Predicted effects of mutations in a nanobody designed against a transposase IS30-like HTH domain-containing protein

Target, a transposase IS30-like HTH domain-containing protein or one domain of it: MDGYSYLTFNQRRKIEKLYGAGVRVADIAADTGRSVAAIYEELKRGYTGELDGNKRPKYSADVAQTTAQENIRRRGRRAAVR

Starting nanobody, numbered sequentially along the chain: QVQLVESGGGLAQAGGSLRLSCAASGRTSDIDITAWFRQPPGKEREFVAAGFSDDGSTYYADSVKGRFTISRDNAKNTVYLQMNSLKPEDTAVYYCAASDENRRGGGSPFHYWGQGTQVTVSS

Predicted structure:
Amino acid sequence: MDGYSYLTFNQRRKIEKLYGAGVRVADIAADTGRSVAAIYEELKRGYTGELDGNKRPKYSADVAQTTAQENIRRRGRRAAVR
Amino acid sequence: QVQLVESGGGLAQAGGSLRLSCAASGRTSDIDITAWFRQPPGKEREFVAAGFSDDGSTYYADSVKGRFTISRDNAKNTVYLQMNSLKPEDTAVYYCAASDENRRGGGSPFHYWGQGTQVTVSS
Repeated sequence: MDGYSYLTFNQRRKIEKLYGAGVRVADIAADTGRSVAAIYEELKRGYTGELDGNKRPKYSADVAQTTAQENIRRRGRRAAVR
Repeated sequence: QVQLVESGGGLAQAGGSLRLSCAASGRTSDIDITAWFRQPPGKEREFVAAGFSDDGSTYYADSVKGRFTISRDNAKNTVYLQMNSLKPEDTAVYYCAASDENRRGGGSPFHYWGQGTQVTVSS
């Protein structure tokens, strides 16, 4: 994880629109200034459980934002039992 | 609803220029992104360029970077694609498409599509 920024919700909405349009992940990575791997991790955070019209896993910015915040809560609630 | 109409297509020589227009009418205030796609003969439709209305950011396919520019005239509700240094591989039907920021779901984030305008570039 890069140490200089997290994705904003607005950036997630832009990824949602570009990915949903069928833009290749490499082009999204280049245009956002992030690695291809970082974009794939983001797509996993926003996976809705269904396919989009391009037969790719559908990405939702709302889902991704929720997942990111739930990951923060889970880390804070991680069981302290040894 | 929103309706999109493309214009400005036609014949060009390699190295030449064309400007495409995408005029929007109807309930256009909810449009957050307008994009250009193209469908070359015998191939699937592909992304060309996109412009976001909120911050003016733009995105381009690698094959057109430095040659094509997307821009917008808000007073006319029109998005342009300036195409310079045209190549025969730019030959395609060009479509504009728009996304409604208040709509969710569905298979595609682009809810409105124009009819397409043909661009033919000869060598």

All structures and binding effects described here were computed, and none is an experimental measurement.

The first variant, S99→D in the binder's CDR3, was predicted to be advantageous. Serine had hydrogen-bonded to and rested against target K17, whereas aspartate formed a salt bridge with it, and the backbones of binder D100 and R103 also gained hydrogen bonds to this lysine. Pairing its positive charge probably accounted for the gain, and the variant became the working design.

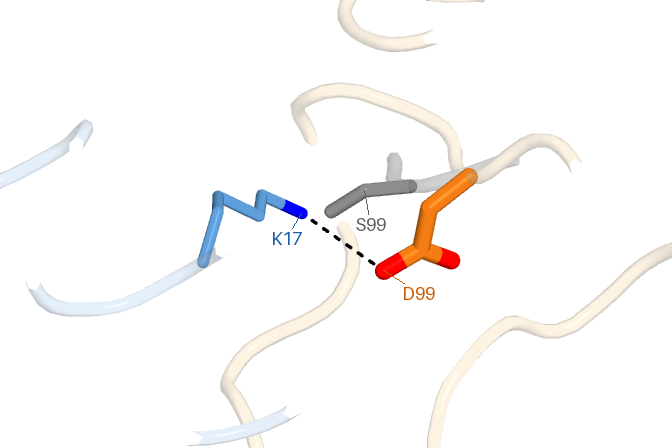
S99→D beside target K17, with the old side chain in gray, the new one in orange and target residues in blue. Here and below, any dashes link polar atoms that lie close in one sampled model; only those that persist from model to model count as bonds in the text.

Y59→T in CDR2 gave a large predicted loss. The tyrosine had lain against target L18 and D31, and with threonine the binder could not be placed reliably. The short, branched side chain may have been unable to cover L18 or reach D31. Y59 was retained.

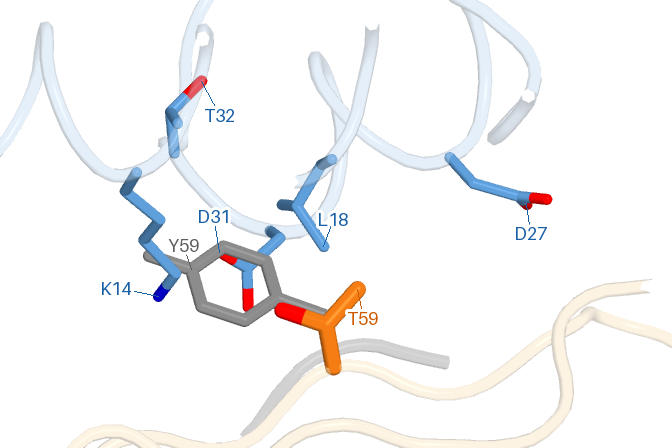
Y59→T near target K14, L18 and D31.

D32→L in CDR1 together with F52→N in CDR2 ranked far lower and was discarded. Binder D32 had formed salt bridges with target R13 and K17, and F52 had covered target K14, K17 and L18. No dependable pose emerged. Losing either the charge pairing or the aromatic surface could have been responsible.

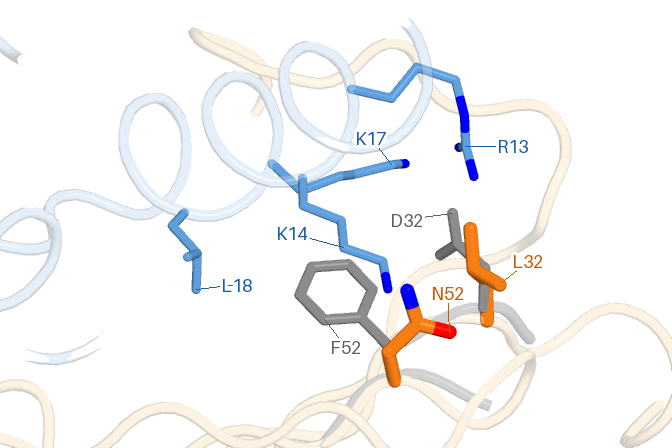
F52→N and D32→L overlaid on the earlier pose, with target R13, K14, K17 and L18.

E101→R and G106→S, both in CDR3, came out ahead in the prediction. Position 101 went from no stable contact to grazing target R13, and position 106 from grazing target K58 to a backbone hydrogen bond with it. The pose shifted: binder I33 met target R13 and D54 met target N10, while the salt bridges from binder D32 to K17 and D54 to K14 were lost. The benefit may have come from this repositioning and could not be assigned to either mutation. Both entered the working design.

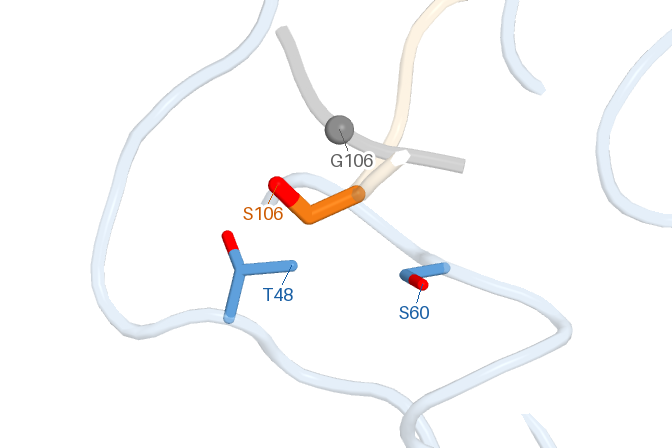
G106→S near target T48 and S60, with the old binder overlaid on the new pose.

The predicted effect of D54→S in CDR2 with R104→Y and H111→D in CDR3 was strongly negative. Serine lost the hydrogen bond and packing that D54 had made with target N10. Binder R104 had rested on target F9 and formed a salt bridge with target D62, but tyrosine lay against target R13 instead, and binder D32, I33 and D100 lost their contacts with that arginine. Position 111 made no stable contact in either form. Disruption around N10 and R13 was a plausible cause, and none of the mutations was kept.

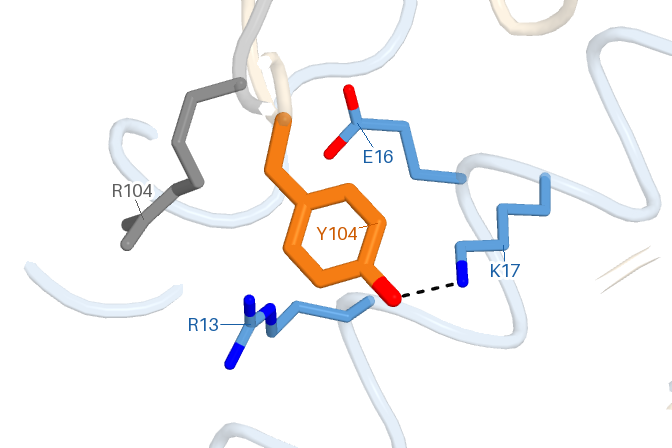
R104→Y near target R13, E16 and K17, with the old binder overlaid on the new pose.

R104→Y combined with S106→P ranked lower and was also set aside. In a shifted pose, the tyrosine left target F9 and D62 for R13 and K17, hydrogen-bonding to R13, while binder D32 switched its salt bridge from R13 to K17. Proline settled against target T48, K58 and S60 but lost the backbone hydrogen bond to K58. The new packing apparently did not repay the lost polar contacts.

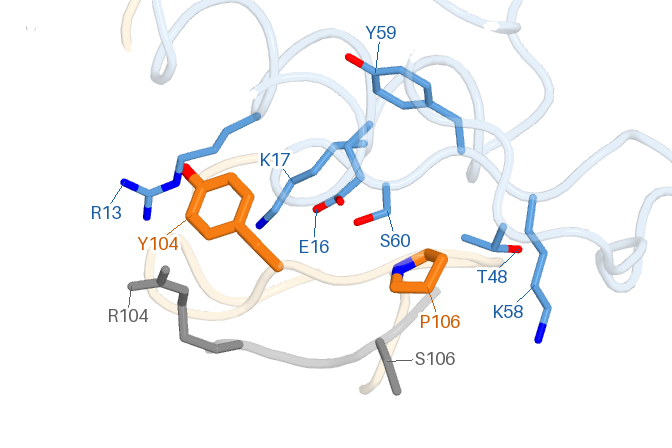
R104→Y and S106→P near target R13, K17, T48, K58 and S60, with the old binder overlaid on the new pose.

S106→P alone was predicted to be damaging. The backbone hydrogen bond to target K58 disappeared, and no stable contact replaced it. Proline lacks an amide hydrogen and restricts backbone geometry, either of which could have disfavored it in this loop. S106 stayed.

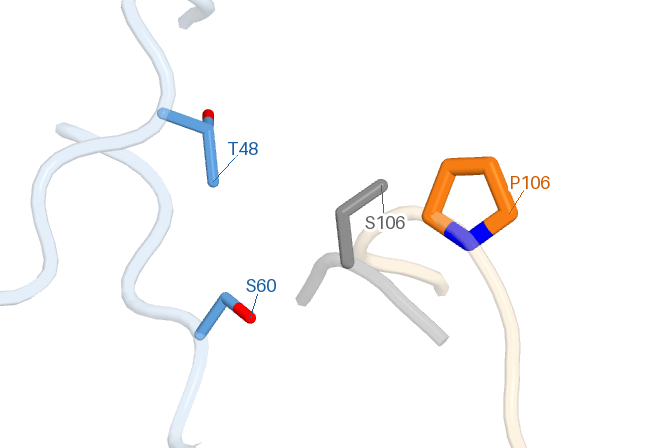
S106→P near target T48 and S60.

I33→M in CDR1 with R104→Y came out far behind in the prediction. The pose moved, and methionine lay against target K17 and L18, where isoleucine had covered R13 and K17. Tyrosine again traded target F9 and D62 for R13, and binder F52 lost target L18. The methionine's own contribution could not be separated, and the pair was dropped.

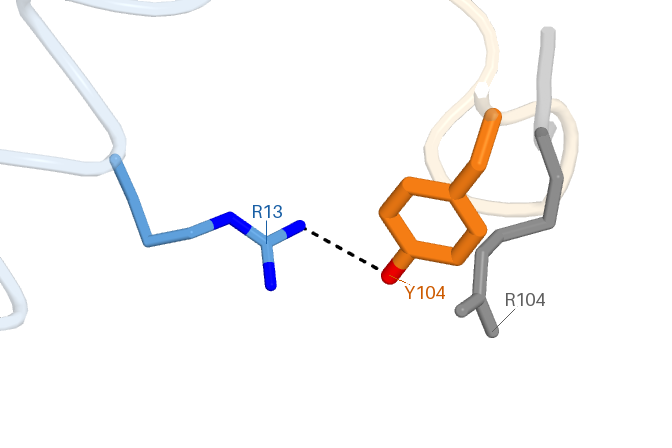
R104→Y beside target R13, with the old binder overlaid on the new pose.

R104→Y by itself produced a large predicted loss. The salt bridge to target D62 and the contact with F9 gave way to packing against target R13 and E16. As the pose shifted, binder D32 and I33 both lost R13. This mutation was therefore sufficient for a loss as severe in kind as those of the combinations above, possibly because the neutral ring favored a different arrangement of CDR3. R104 was retained.

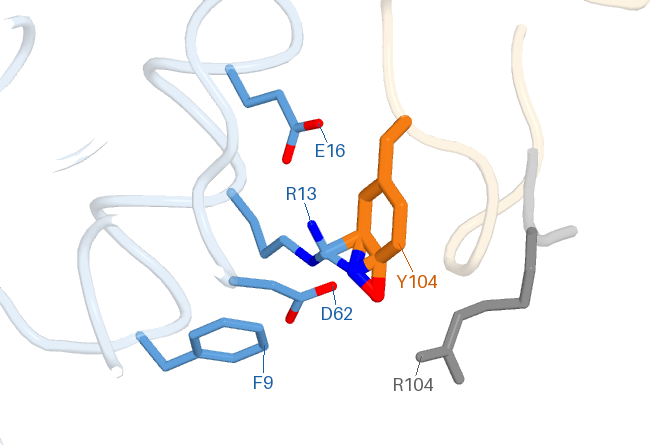
R104→Y among target F9, R13, E16 and D62, with the old binder overlaid on the new pose.

A variant carrying D32→A, Y59→F and G107→T ranked lower. Alanine gave up the salt bridge to target R13, and binder I33 and D54 lost target R13 and N10, respectively. Phenylalanine preserved the tyrosine's contacts with target L18, V23 and D31 and added K14, while CDR3 position 107 only brushed the target in either form. The missing acid was the likeliest cause, although it was not tested alone. The working design was unchanged.

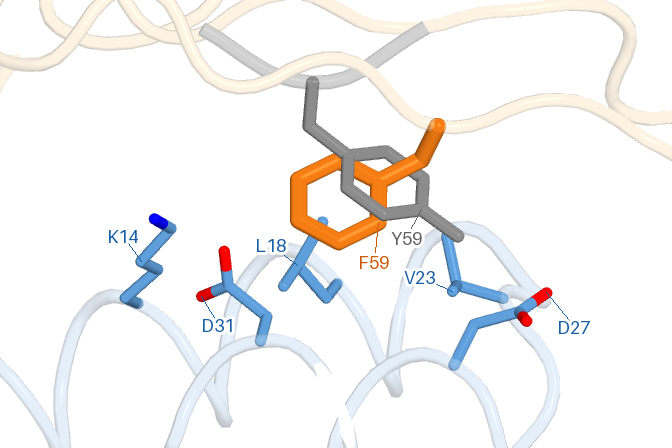
Y59→F among target K14, L18, V23 and D31.

R104→F, S106→Y and G107→F together were predicted to be severely damaging and were not adopted. The original residues had supplied the salt bridge to target D62, the backbone hydrogen bond to target K58 and light contact with the neighboring target loop. The variant had no reliable pose, perhaps because the aromatic rings crowded a stretch that had been small and flexible.

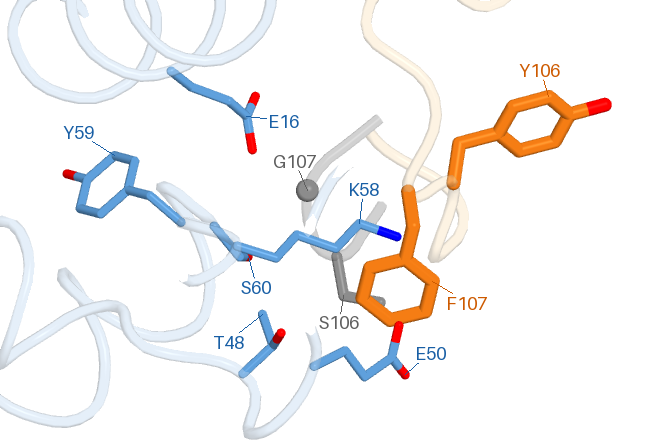
G107→F and S106→Y overlaid on the earlier pose, near target E16, K58, Y59 and S60.

For F52→M with R104→Y, the predicted effect was negative. Methionine kept the contact with target K14 but lost L18. Tyrosine stayed against target F9 and hydrogen-bonded to R13, without the salt bridge to target D62, and binder D32 and I33 again lost R13. The loss was milder than with R104→Y alone, so methionine could not be called harmful in itself. Neither mutation was kept.

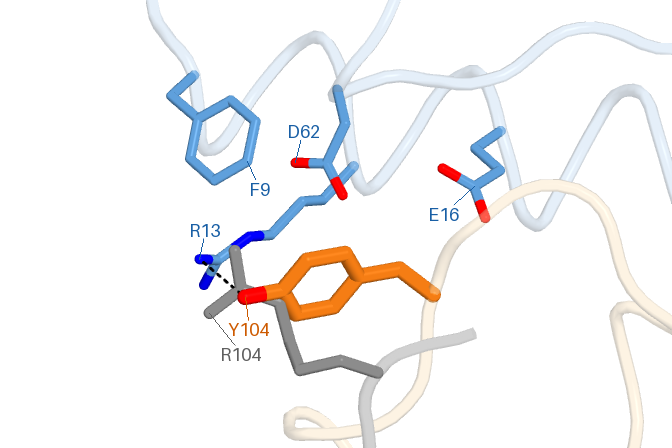
R104→Y among target F9, R13, E16 and D62, with the old binder overlaid on the new pose.

Y59→N in CDR2 with S108→E and P109→E in CDR3 gave a predicted gain. Asparagine kept target L18, gave up V23 and hydrogen-bonded to target D31, showing that a ring was not essential here. S108 had only grazed the target, whereas glutamate extended across target Y19, G20 and K58 and hydrogen-bonded to the backbone of target Y59. Position 109 lost target G20 but kept its backbone hydrogen bond to K17, to which binder S106 and G107 now also hydrogen-bonded. The added acids probably suited the nearby lysines, and all three mutations entered the working design.

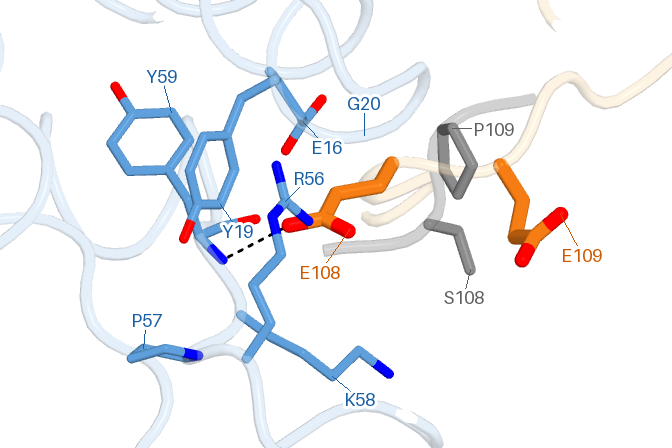
S108→E and P109→E near target Y19, G20, K58 and Y59.

E108→T came out behind in the prediction. Threonine touched only target G20, losing Y19, K58 and the hydrogen bond to the target Y59 backbone. This single change suggested that the reach of glutamate, and perhaps its charge, mattered. E108 was kept.

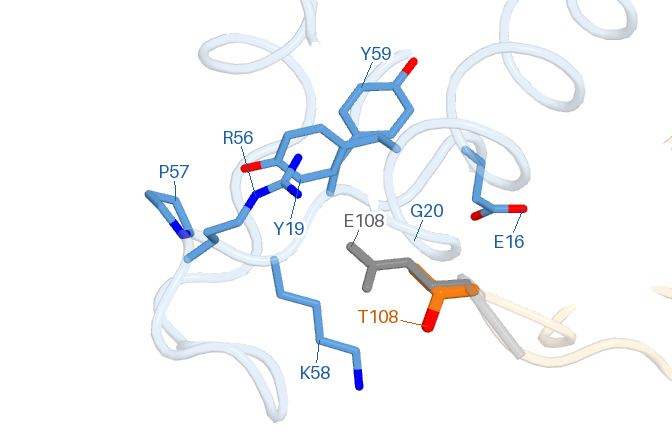
E108→T near target Y19, G20, K58 and Y59.

I33→E with G107→Y ranked far lower and was rejected. Binder I33 had rested against target R13 and K17, and the G107 backbone had hydrogen-bonded to K17. The variant could not be positioned with confidence. Glutamate may have replaced useful nonpolar packing poorly, or tyrosine may have lacked room so close to the target helix.

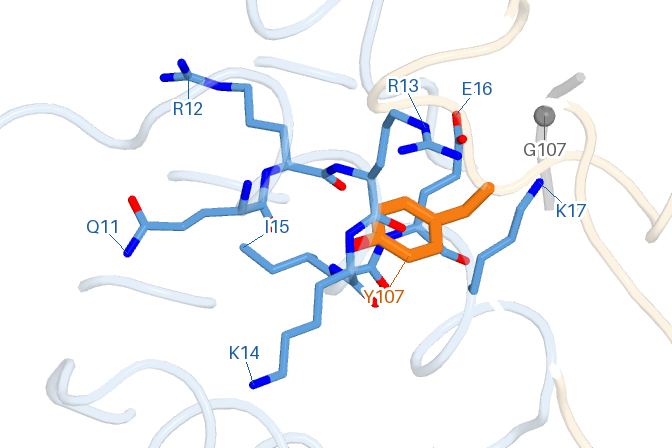
G107→Y overlaid on the earlier pose, near target R13, E16 and K17.

D32→N, I33→T and D99→E led to a large predicted loss. All three original residues had engaged target R13: D32 by a salt bridge, I33 by packing that extended to K17, and D99 by salt bridges to both. No trustworthy pose remained. Removing a charge, shrinking a hydrophobic side chain and lengthening an acid probably disturbed this cluster, though their shares were unknown. The original residues stayed.

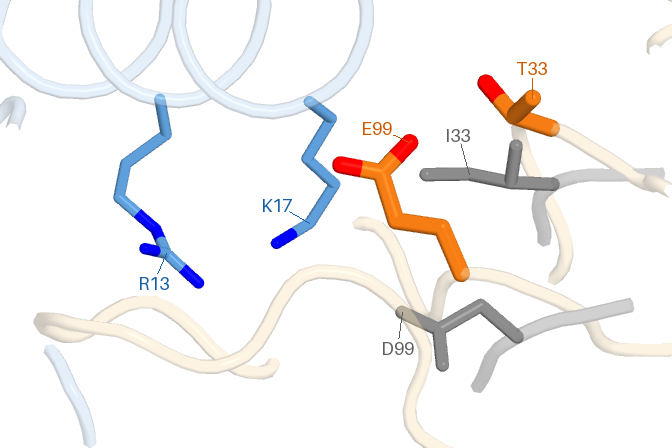
D99→E and I33→T beside target R13 and K17.

S53→T in CDR2 with R104→Y and E109→F was predicted to be strongly damaging and was not carried forward. Binder S53 had made no stable contact, R104 by now only grazed target D62, and E109 had bonded to target K17 through its backbone. The variant gave no reliable pose, and these modest contacts did little to explain why.

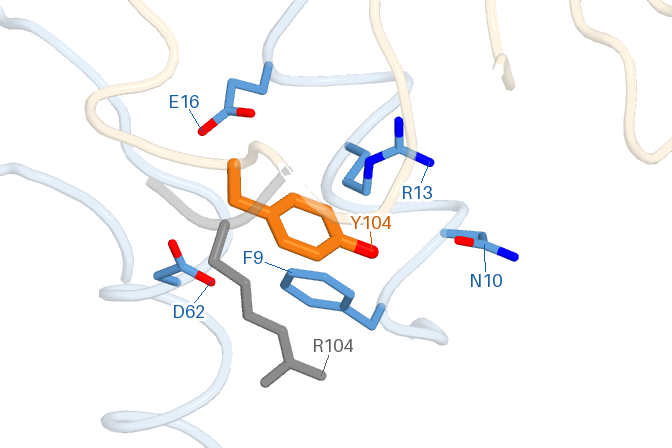
R104→Y overlaid on the earlier pose, among target F9, R13, E16 and D62.

R104→Y alone, now in this working design, ranked far lower. Arginine and tyrosine each made only marginal contact with target D62, so the contacts did not explain the result. Loss of the earlier salt bridge was thus unlikely to be the whole reason for the mutation's poor showing. R104 was retained.

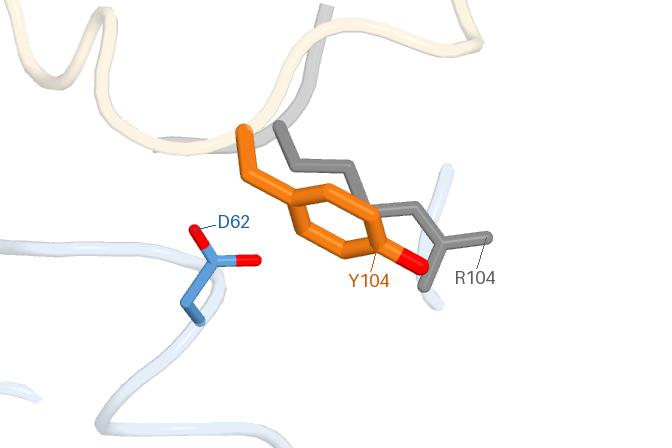
R104→Y near target D62.

The best design carried Y59→N, S99→D, E101→R, G106→S, S108→E and P109→E. It ranked far higher than the starting nanobody in the prediction, and its modelled interface was of moderate confidence.

Final design: QVQLVESGGGLAQAGGSLRLSCAASGRTSDIDITAWFRQPPGKEREFVAAGFSDDGSTNYADSVKGRFTISRDNAKNTVYLQMNSLKPEDTAVYYCAADDRNRRGSGEEFHYWGQGTQVTVSS

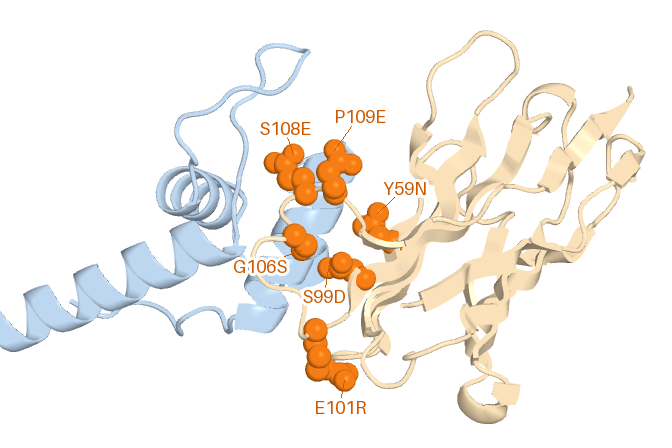
The final complex, with the target in pale blue, the binder in pale orange and the side chains that differ from the start as orange spheres.

Overall, the predictions favored a binder that met target R13 and K17 with aspartates at positions 32 and 99 and a hydrophobic isoleucine at 33. Binder F52 covered target K14 and L18, while D54 hydrogen-bonded to target N10 and D55 paired with K14. Framework F37 and F47, which were never varied, supplied nonpolar contact around target A21. Binder position 59 appeared to need a side chain able to reach target L18 and D31, as tyrosine and asparagine did. In CDR3, the favored arrangement was arginine at 104, small residues at 106 and 107 that could join the backbone of 109 in hydrogen-bonding to K17, and a long glutamate at 108 reaching the target loop at K58 and Y59.

The clearest changes to avoid, each predicted to be damaging on its own, were tyrosine at binder position 104, threonine at 59 or 108, and proline at 106. Removing the acid at 32, replacing I33 or enlarging G107 was also disfavored, although only in combination with other mutations.